Client: The target is adenylate kinase from the Microgenomates group, possibly a single domain of it: MTIIIMGPQGSGKSTQADLLSQQLNLPHIETGEIYRRLSQENSPLGQKVKEILDKGDLIDDQTTFEVVDKYLAAITGGFIIDGFPRTLIQAQRERFPIDKVVYLRLSDDQAVKRLMRRGRADDTPAVIKERLNLYHSQTEPILDHYRQSGKLVEIDGRGTIEQVNQLIKNAISP

The starting design is this minibinder: MLTLEERKRLYRREAKYLRRLYKANGGKLPKDSDDADLMMLVMFEIQKLLEAGELTDEEYFSDEDDEEEEEQ

Here is the predicted structure of the unmutated complex.
Amino acid sequence: MTIIIMGPQGSGKSTQADLLSQQLNLPHIETGEIYRRLSQENSPLGQKVKEILDKGDLIDDQTTFEVVDKYLAAITGGFIIDGFPRTLIQAQRERFPIDKVVYLRLSDDQAVKRLMRRGRADDTPAVIKERLNLYHSQTEPILDHYRQSGKLVEIDGRGTIEQVNQLIKNAISP
Amino acid sequence: MLTLEERKRLYRREAKYLRRLYKANGGKLPKDSDDADLMMLVMFEIQKLLEAGELTDEEYFSDEDDEEEEEQ
Repeated sequence: MTIIIMGPQGSGKSTQADLLSQQLNLPHIETGEIYRRLSQENSPLGQKVKEILDKGDLIDDQTTFEVVDKYLAAITGGFIIDGFPRTLIQAQRERFPIDKVVYLRLSDDQAVKRLMRRGRADDTPAVIKERLNLYHSQTEPILDHYRQSGKLVEIDGRGTIEQVNQLIKNAISP
Repeated sequence: MLTLEERKRLYRREAKYLRRLYKANGGKLPKDSDDADLMMLVMFEIQKLLEAGELTDEEYFSDEDDEEEEEQ
């Protein structure tokens, strides 16, 4: 079973992905970690990724596909992935079979509360809300894509880690 | 809601912070998943502003933080 997990900052998506990974015995794939590892490698793709990041550029869709295709090729039995897709094109050009896309819903006010407790010293509610607005603007087309294909599962991200985890497990179970 | 100029200042500050964090970590993306996601979001938005002509290369690549220094 292959699951994409998505959610705004403060939603706890990485924590939930780790829990599901353990509960389903599936690898948790975090694309940021893949890029970190590749940027340290002496390989053509690794050097390409490092050059993009050192210039402060965005890793483009095609490079993302090369990384995803190569890194995931050896994984059998499915996985849980977070940090992909990041663009509508990445969502539309499916690189692997997807069973479910889990979106952790959290209101901006709730995310602000969580991020103010954990955030950087110079964060204000206004700055955090602007980051959340940016996230929603970039992510809503992706959510619409998965909603139209019937793969999107929207989960209330409120409550404890355990409560949210139970909601996810219920929603992805046959 | 932030104005265009306020957003440009915010995104430049975020990019500067994230580039310093990247350099301090030996050329590694942030370990925190939320911070890594933020870096990618900010870079994407900066690229859009540059392509639209709403942010110039001179504005973005300036290491002079005159507005921030004046506010401090």

Consultant: All the structures and changes in binding here come from computation, and none from measurement.

Client: What does K31Y do? The binder's Lys31 sits in a loop and only grazes the target's Arg36.

Consultant: It is predicted to be harmful, so the starting design remains our reference, the best design so far. The variant cannot be placed reliably on the target. A bulky ring may suit this loop poorly, but so faint an original contact explains little.

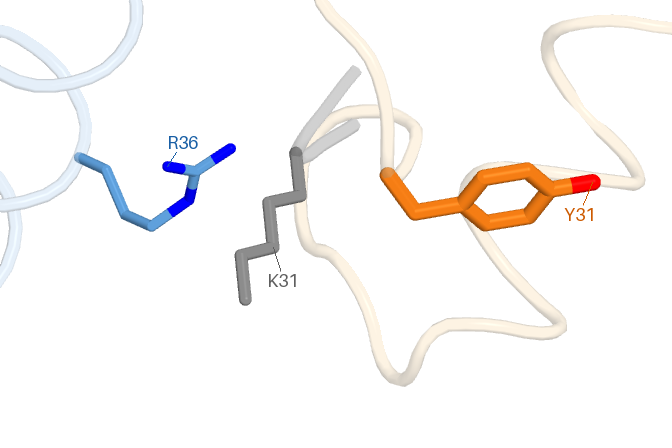
K31Y beside the target's Arg36, with the old side chain in gray, the new one in orange and target residues in blue. Here and below, any dashes link polar atoms that lie close in one sampled model; only those that persist from model to model count as bonds in the text.

Client: And D32N? Asp32, next along that binder loop, brushes the target's Arg118.

Consultant: It is predicted to be harmless but no improvement, so the reference stays. Asparagine keeps the shape and drops the charge, hinting that the charge matters little here. That is doubtful, though, because the variant's position on the target is uncertain.

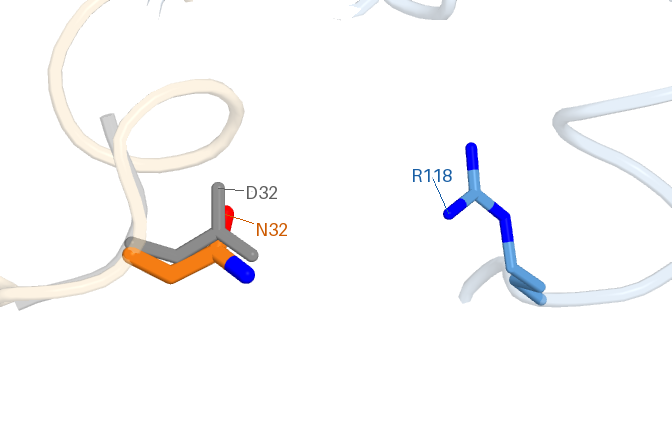
D32N with the target's Arg118.

Client: What about I46G? Ile46, in the binder's second helix, has no lasting contact with the target.

Consultant: This variant is far more likely to bind, by the model, and becomes the reference. Gly46 makes no lasting contact either, but the binder's first helix engages differently. Its Arg9 gains a salt bridge to the target's Glu130 and its Leu10 meets Leu134, while the nearby binder Leu2 reaches Asn133. Meanwhile, the binder's Arg7 loses its contact with Glu130, Tyr11 its hydrogen bond to that residue, and Leu10 its contact with Val127. Glycine usually destabilizes helices, but removing bulk may let these settle differently, an indirect effect that the contacts cannot establish.

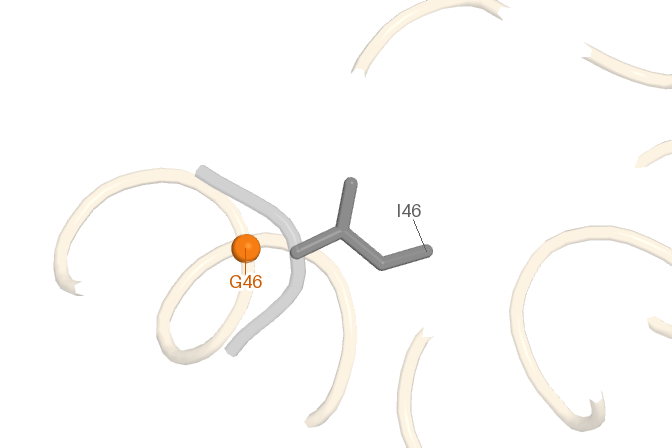
I46G, with no target residue near enough to draw.

Client: How does A36L fare? The binder's Ala36, also in the second helix, has no regular partner on the target.

Consultant: The mutation is predicted to be harmful and is dropped. Leu36 reaches the target's Gly32, as does the binder's Met40, and the binder's Tyr22 and Met43 gain contacts with Lys50 and Leu53, respectively. However, the binder's Arg19 loses its hydrogen bond to the target's Gly56 backbone, and Lys28 leaves the target's Gln40. The larger side chain may nudge the binder out of a better fit.

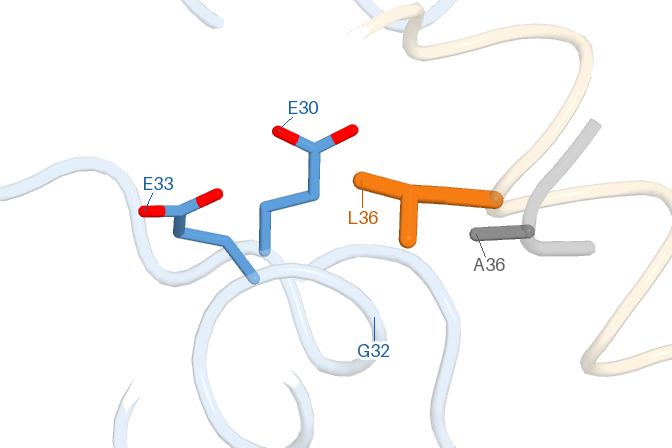
A36L with the target's Glu30, Gly32 and Glu33.

Client: What happens with E51N? Glu51, further along that helix, makes no consistent target contact.

Consultant: The variant is much less likely to bind, by the model. Asn51 has no consistent partner either, so contacts don't explain the result. Asparagine favors helices less than glutamate does and removes a charge, and either change could affect the binder's own fold.

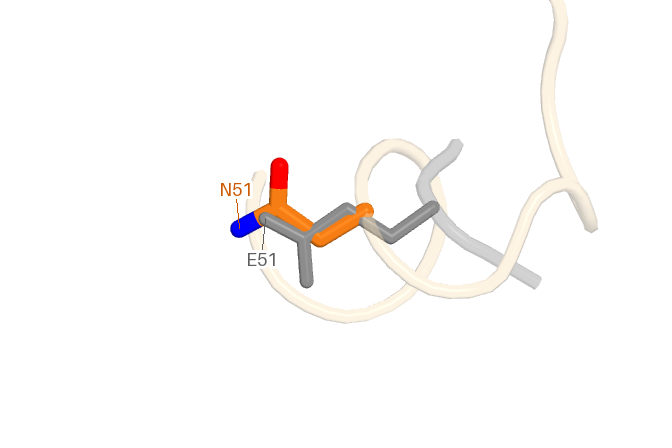
E51N, with no target residue within drawing range.

Client: And M43Y? Met43, in the binder's second helix, rests against the target's loop residues Asp57 and Leu58.

Consultant: That is predicted to be helpful, and the variant, carrying both I46G and M43Y, becomes the reference. Tyr43 keeps those contacts and extends to Gly56. Elsewhere, the binder's Leu29 trades a packing contact with the target's Arg36 for one with Gly32. A broad, flat ring probably covers the loop better than methionine does, especially where glycine leaves the backbone exposed.

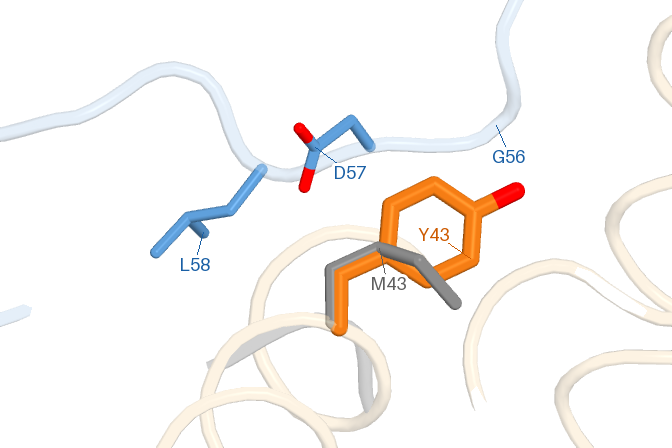
M43Y with the target's Gly56, Asp57 and Leu58.

Client: What of E45V? The binder's Glu45, in the same helix, touches the target's Leu134 and hydrogen-bonds to Gln138.

Consultant: It is predicted to be very harmful. Val45 still touches Leu134 but cannot make the hydrogen bond. The binder also loses the hydrogen bonds from its Leu41 backbone to Gln138 and from Gln47 to Asp57, along with Met40's contact with Ile59. Glutamate's reach and polar tip seem to steady this helix on the target, and short, branched valine supplies neither.

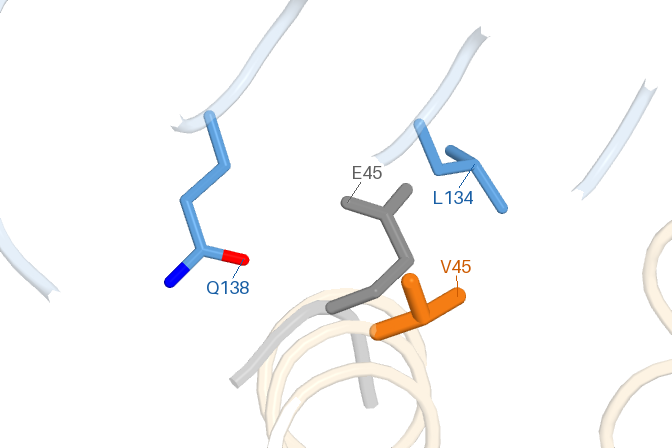
E45V with the target's Leu134 and Gln138.

Client: How about L41F? The binder's Leu41 nestles against Leu134, Tyr135 and Gln138 on a target helix, with its backbone hydrogen-bonded to Gln138.

Consultant: By the model, this variant is far less likely to bind, and no dependable bound arrangement emerges. Phenylalanine is still hydrophobic, so the likely trouble is a larger, rigid ring in a space that fits leucine.

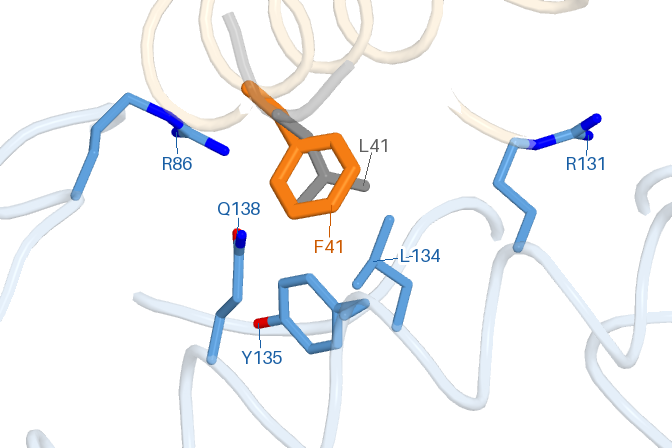
L41F among the target's Arg86, Arg131, Leu134, Tyr135 and Gln138.

Client: And L41H, replacing that same leucine against Leu134, Tyr135 and Gln138?

Consultant: It is predicted to be strongly harmful too, again with no trustworthy placement. Histidine is smaller and more polar than phenylalanine, yet both are flat rings. Together they suggest that this site prefers leucine's branched, aliphatic shape.

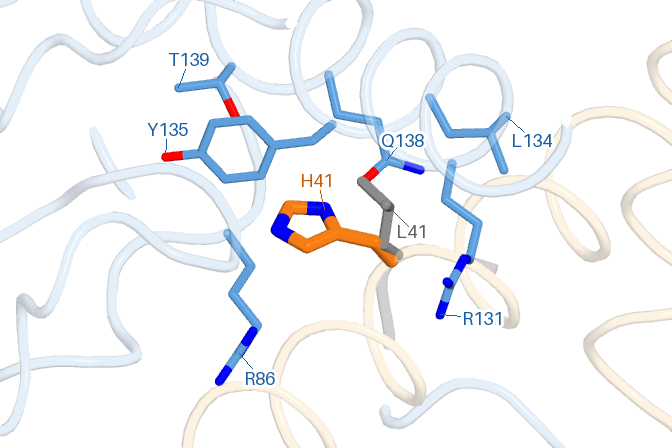
L41H among the target's Arg86, Arg131, Leu134, Tyr135, Gln138 and Thr139.

Client: What does K31E do? In the current reference, the binder's Lys31 lies against the target's Arg36.

Consultant: The charge reversal is predicted to be harmless, with no real gain, so it is not kept. Glu31 lies against Arg36 too, without forming a salt bridge. Charge seems unimportant here. Lysine and glutamate are both flexible, unlike the tyrosine ring, although that was tried on an earlier reference.

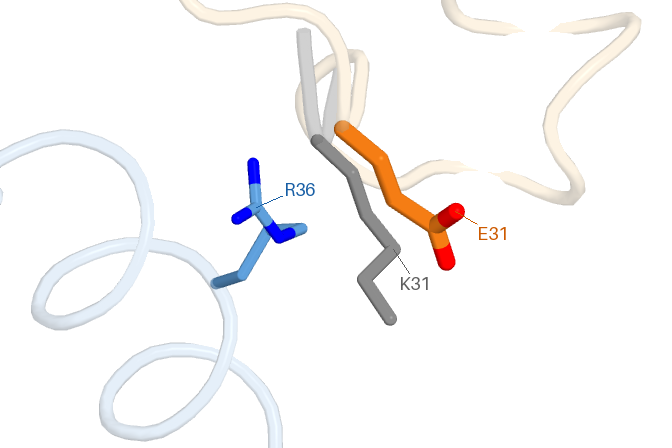
K31E beside the target's Arg36.

Client: What about E14W? Glu14, in the binder's first helix, forms salt bridges with the target's Arg120 and Arg131.

Consultant: A strongly harmful effect is predicted. Trp14 touches the target's Val127 and Arg131, but the salt bridges are gone, and the binder's Arg13 loses its contact with Val127. The binder's Asp35 does pair with Arg120, apparently without making up the loss. These arginines seem to prefer a negative charge here to a large aromatic surface.

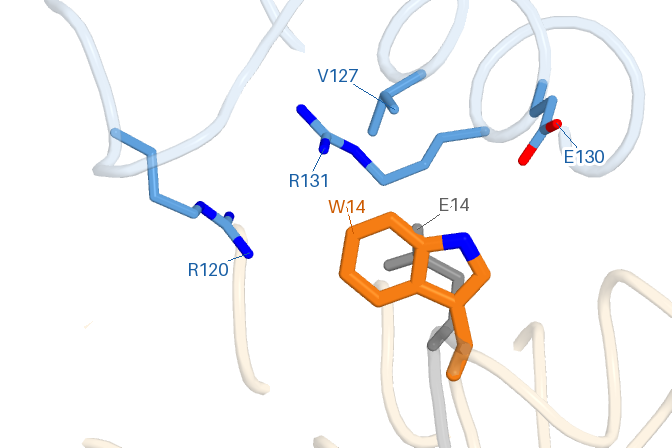
E14W with the target's Arg120, Val127, Glu130 and Arg131.

Client: And Y22F? Tyr22, later in that helix, leans on the target's Leu53 and Asp54 and hydrogen-bonds to Asp54.

Consultant: The variant is about as likely to bind as the reference, by the model, so tyrosine stays. Phe22 lacks the hydrogen bond but still touches both residues, and the binder's Leu29 regains its packing against the target's Arg36. The ring appears to do the useful work, while the hydroxyl adds little, perhaps because water is an equally good partner for it.

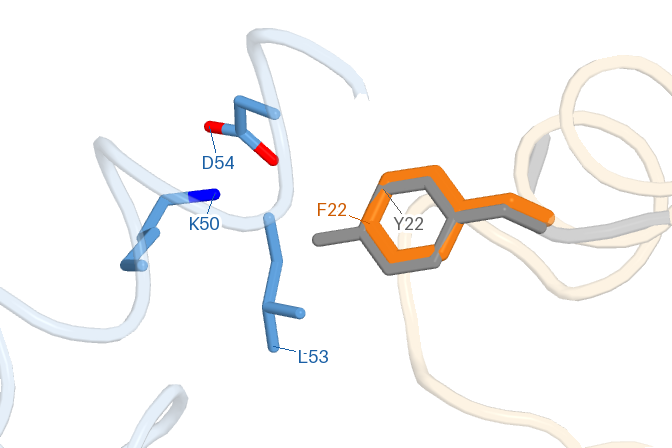
Y22F with the target's Lys50, Leu53 and Asp54.

Client: How does D37W turn out? Asp37, in the binder's second helix, is salt-bridged to the target's Lys13 and Arg86.

Consultant: It is predicted to be severely harmful, and where the binder sits becomes unclear. Tryptophan removes the charge that complements those residues and adds considerable bulk. Either could be responsible, and this mutation cannot separate them.

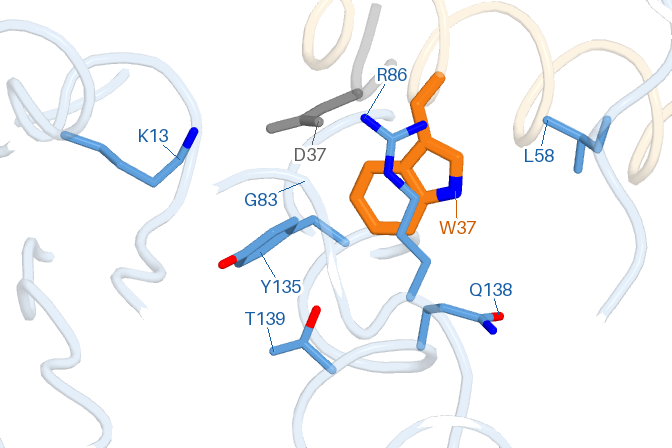
D37W among the target's Lys13, Leu58, Gly83, Arg86, Tyr135, Gln138 and Thr139.

Client: What about L29E? The binder's loop residue Leu29 contacts the target's Gly32, Tyr35 and Leu53, and its backbone hydrogen-bonds to Arg36.

Consultant: Binding becomes much less likely, by the model, with no reliable picture of the complex. Glutamate would put a charge against a largely nonpolar patch, where shedding its water is costly. Having the target's Arg36 nearby does not appear to compensate.

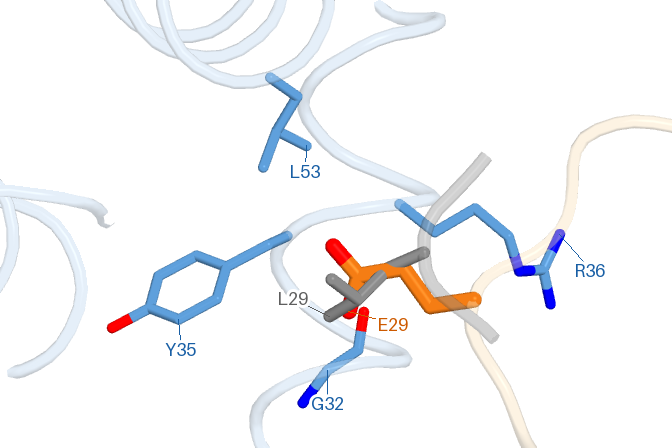
L29E with the target's Gly32, Tyr35, Arg36 and Leu53.

Client: And D34T? Asp34, near the start of the binder's second helix, touches the target's Gln9 and hydrogen-bonds to the backbone of Gly10.

Consultant: The mutation is predicted to be very harmful, leaving the binder without a credible placement. The target's glycine-rich loop here is the kind that holds nucleotide phosphates, so aspartate's negative charge plausibly suits it. Threonine is neutral and also branches close to the backbone.

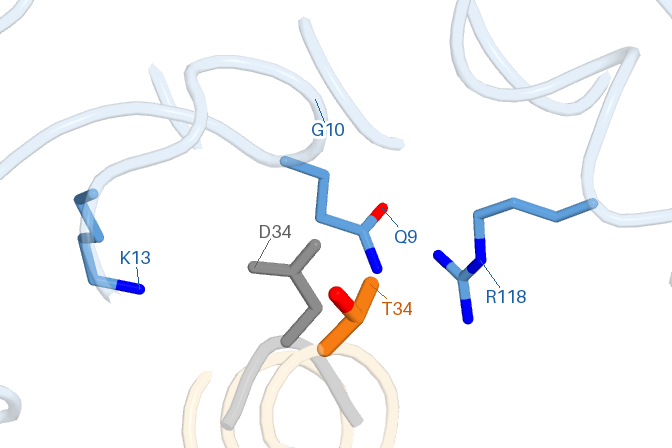
D34T with the target's Gln9, Gly10, Lys13 and Arg118.

Client: What does L38F do? Leu38, in the same binder helix, sits against the target's Arg131.

Consultant: This variant is far less likely to bind, by the model, and its position on the target is unresolved. Leucine can lie along the nonpolar stem of an arginine, and there may be too little room for a ring. Without dependable contacts, crowding is only an inference.

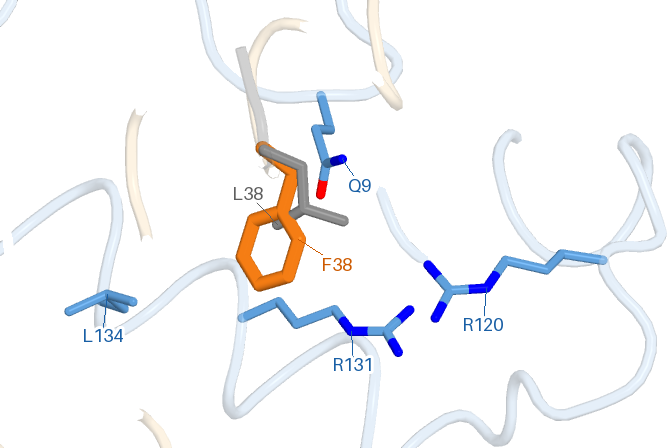
L38F with the target's Gln9, Arg120, Arg131 and Leu134.

Client: How about D34S, replacing the binder aspartate that meets the target's Gln9 and Gly10 backbone?

Consultant: It is predicted to be highly harmful. Ser34 only skims the target's Gln9 and Arg118, without the hydrogen bond to Gly10. The binder's Asp37 ends up near the target's like-charged Glu30, and the binder loses Arg13's contact with Val127, Arg19's hydrogen bond to Gly56 and Leu41's backbone bond to Gln138. Serine is unbranched, so branching alone cannot explain both results here. The missing carboxylate is the likelier shared cause.

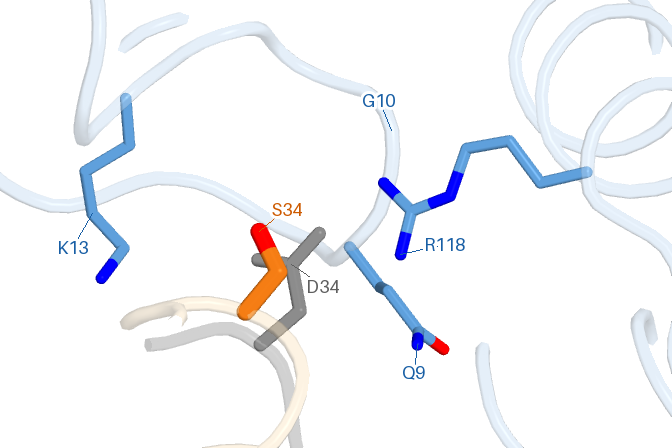
D34S with the target's Gln9, Gly10, Lys13 and Arg118.

Client: And Y43E? The binder's Tyr43 covers the target's Gly56, Asp57 and Leu58.

Consultant: That is predicted to be very harmful, so tyrosine stays. Glu43 touches the same residues, and the binder's Leu10 and Leu38 even gain contacts with the target's Arg131 and Gln9, respectively. But glutamate brings negative charge near Asp57 and offers Leu58 less nonpolar surface. That would fit the order of preference here: tyrosine, then methionine, then glutamate.

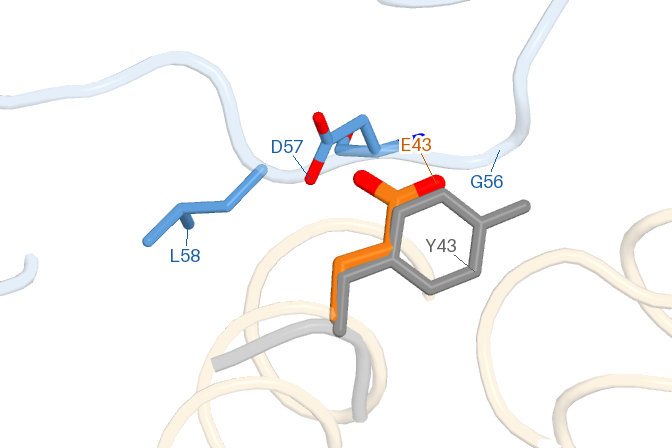
Y43E with the target's Gly56, Asp57 and Leu58.

Client: Which design is best overall?

Consultant: The one carrying I46G and M43Y. By the model, it is far more likely to bind than the start, and its interface is confidently predicted. Its sequence is: MLTLEERKRLYRREAKYLRRLYKANGGKLPKDSDDADLMMLVYFEGQKLLEAGELTDEEYFSDEDDEEEEEQ

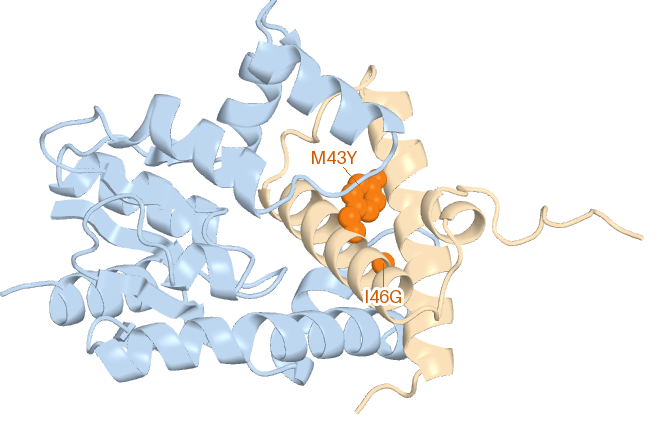
The whole final complex, with the target in pale blue, the binder in pale orange and the side chains that differ from the start as orange spheres.

Client: So what does this target want from a binder?

Consultant: The predictions favor acidic binder residues at specific sites: Glu14 against the target's Arg120 and Arg131, Asp37 against Lys13 and Arg86, Asp34 at the Gly10 backbone, and Glu45 reaching Gln138. They also favor well-fitted leucines: Leu29 against the target's Tyr35 and Leu53, Leu38 along Arg131, and Leu41 against Leu134 and Tyr135.

Aromatic rings suit binder position 43, over the target's Gly56 to Leu58, and position 22, where the hydroxyl seems optional. Position 31 tolerates either charge. Away from direct contact, the predictions prefer glycine to isoleucine at 46 and glutamate to asparagine at 51, for uncertain reasons.

They argue against removing those acidic anchors, putting glutamate at 29 or 43, enlarging Ala36 to leucine, or placing rings at 31, 38 or 41. Touching more of the target is not enough in these predictions unless shape and charge also match.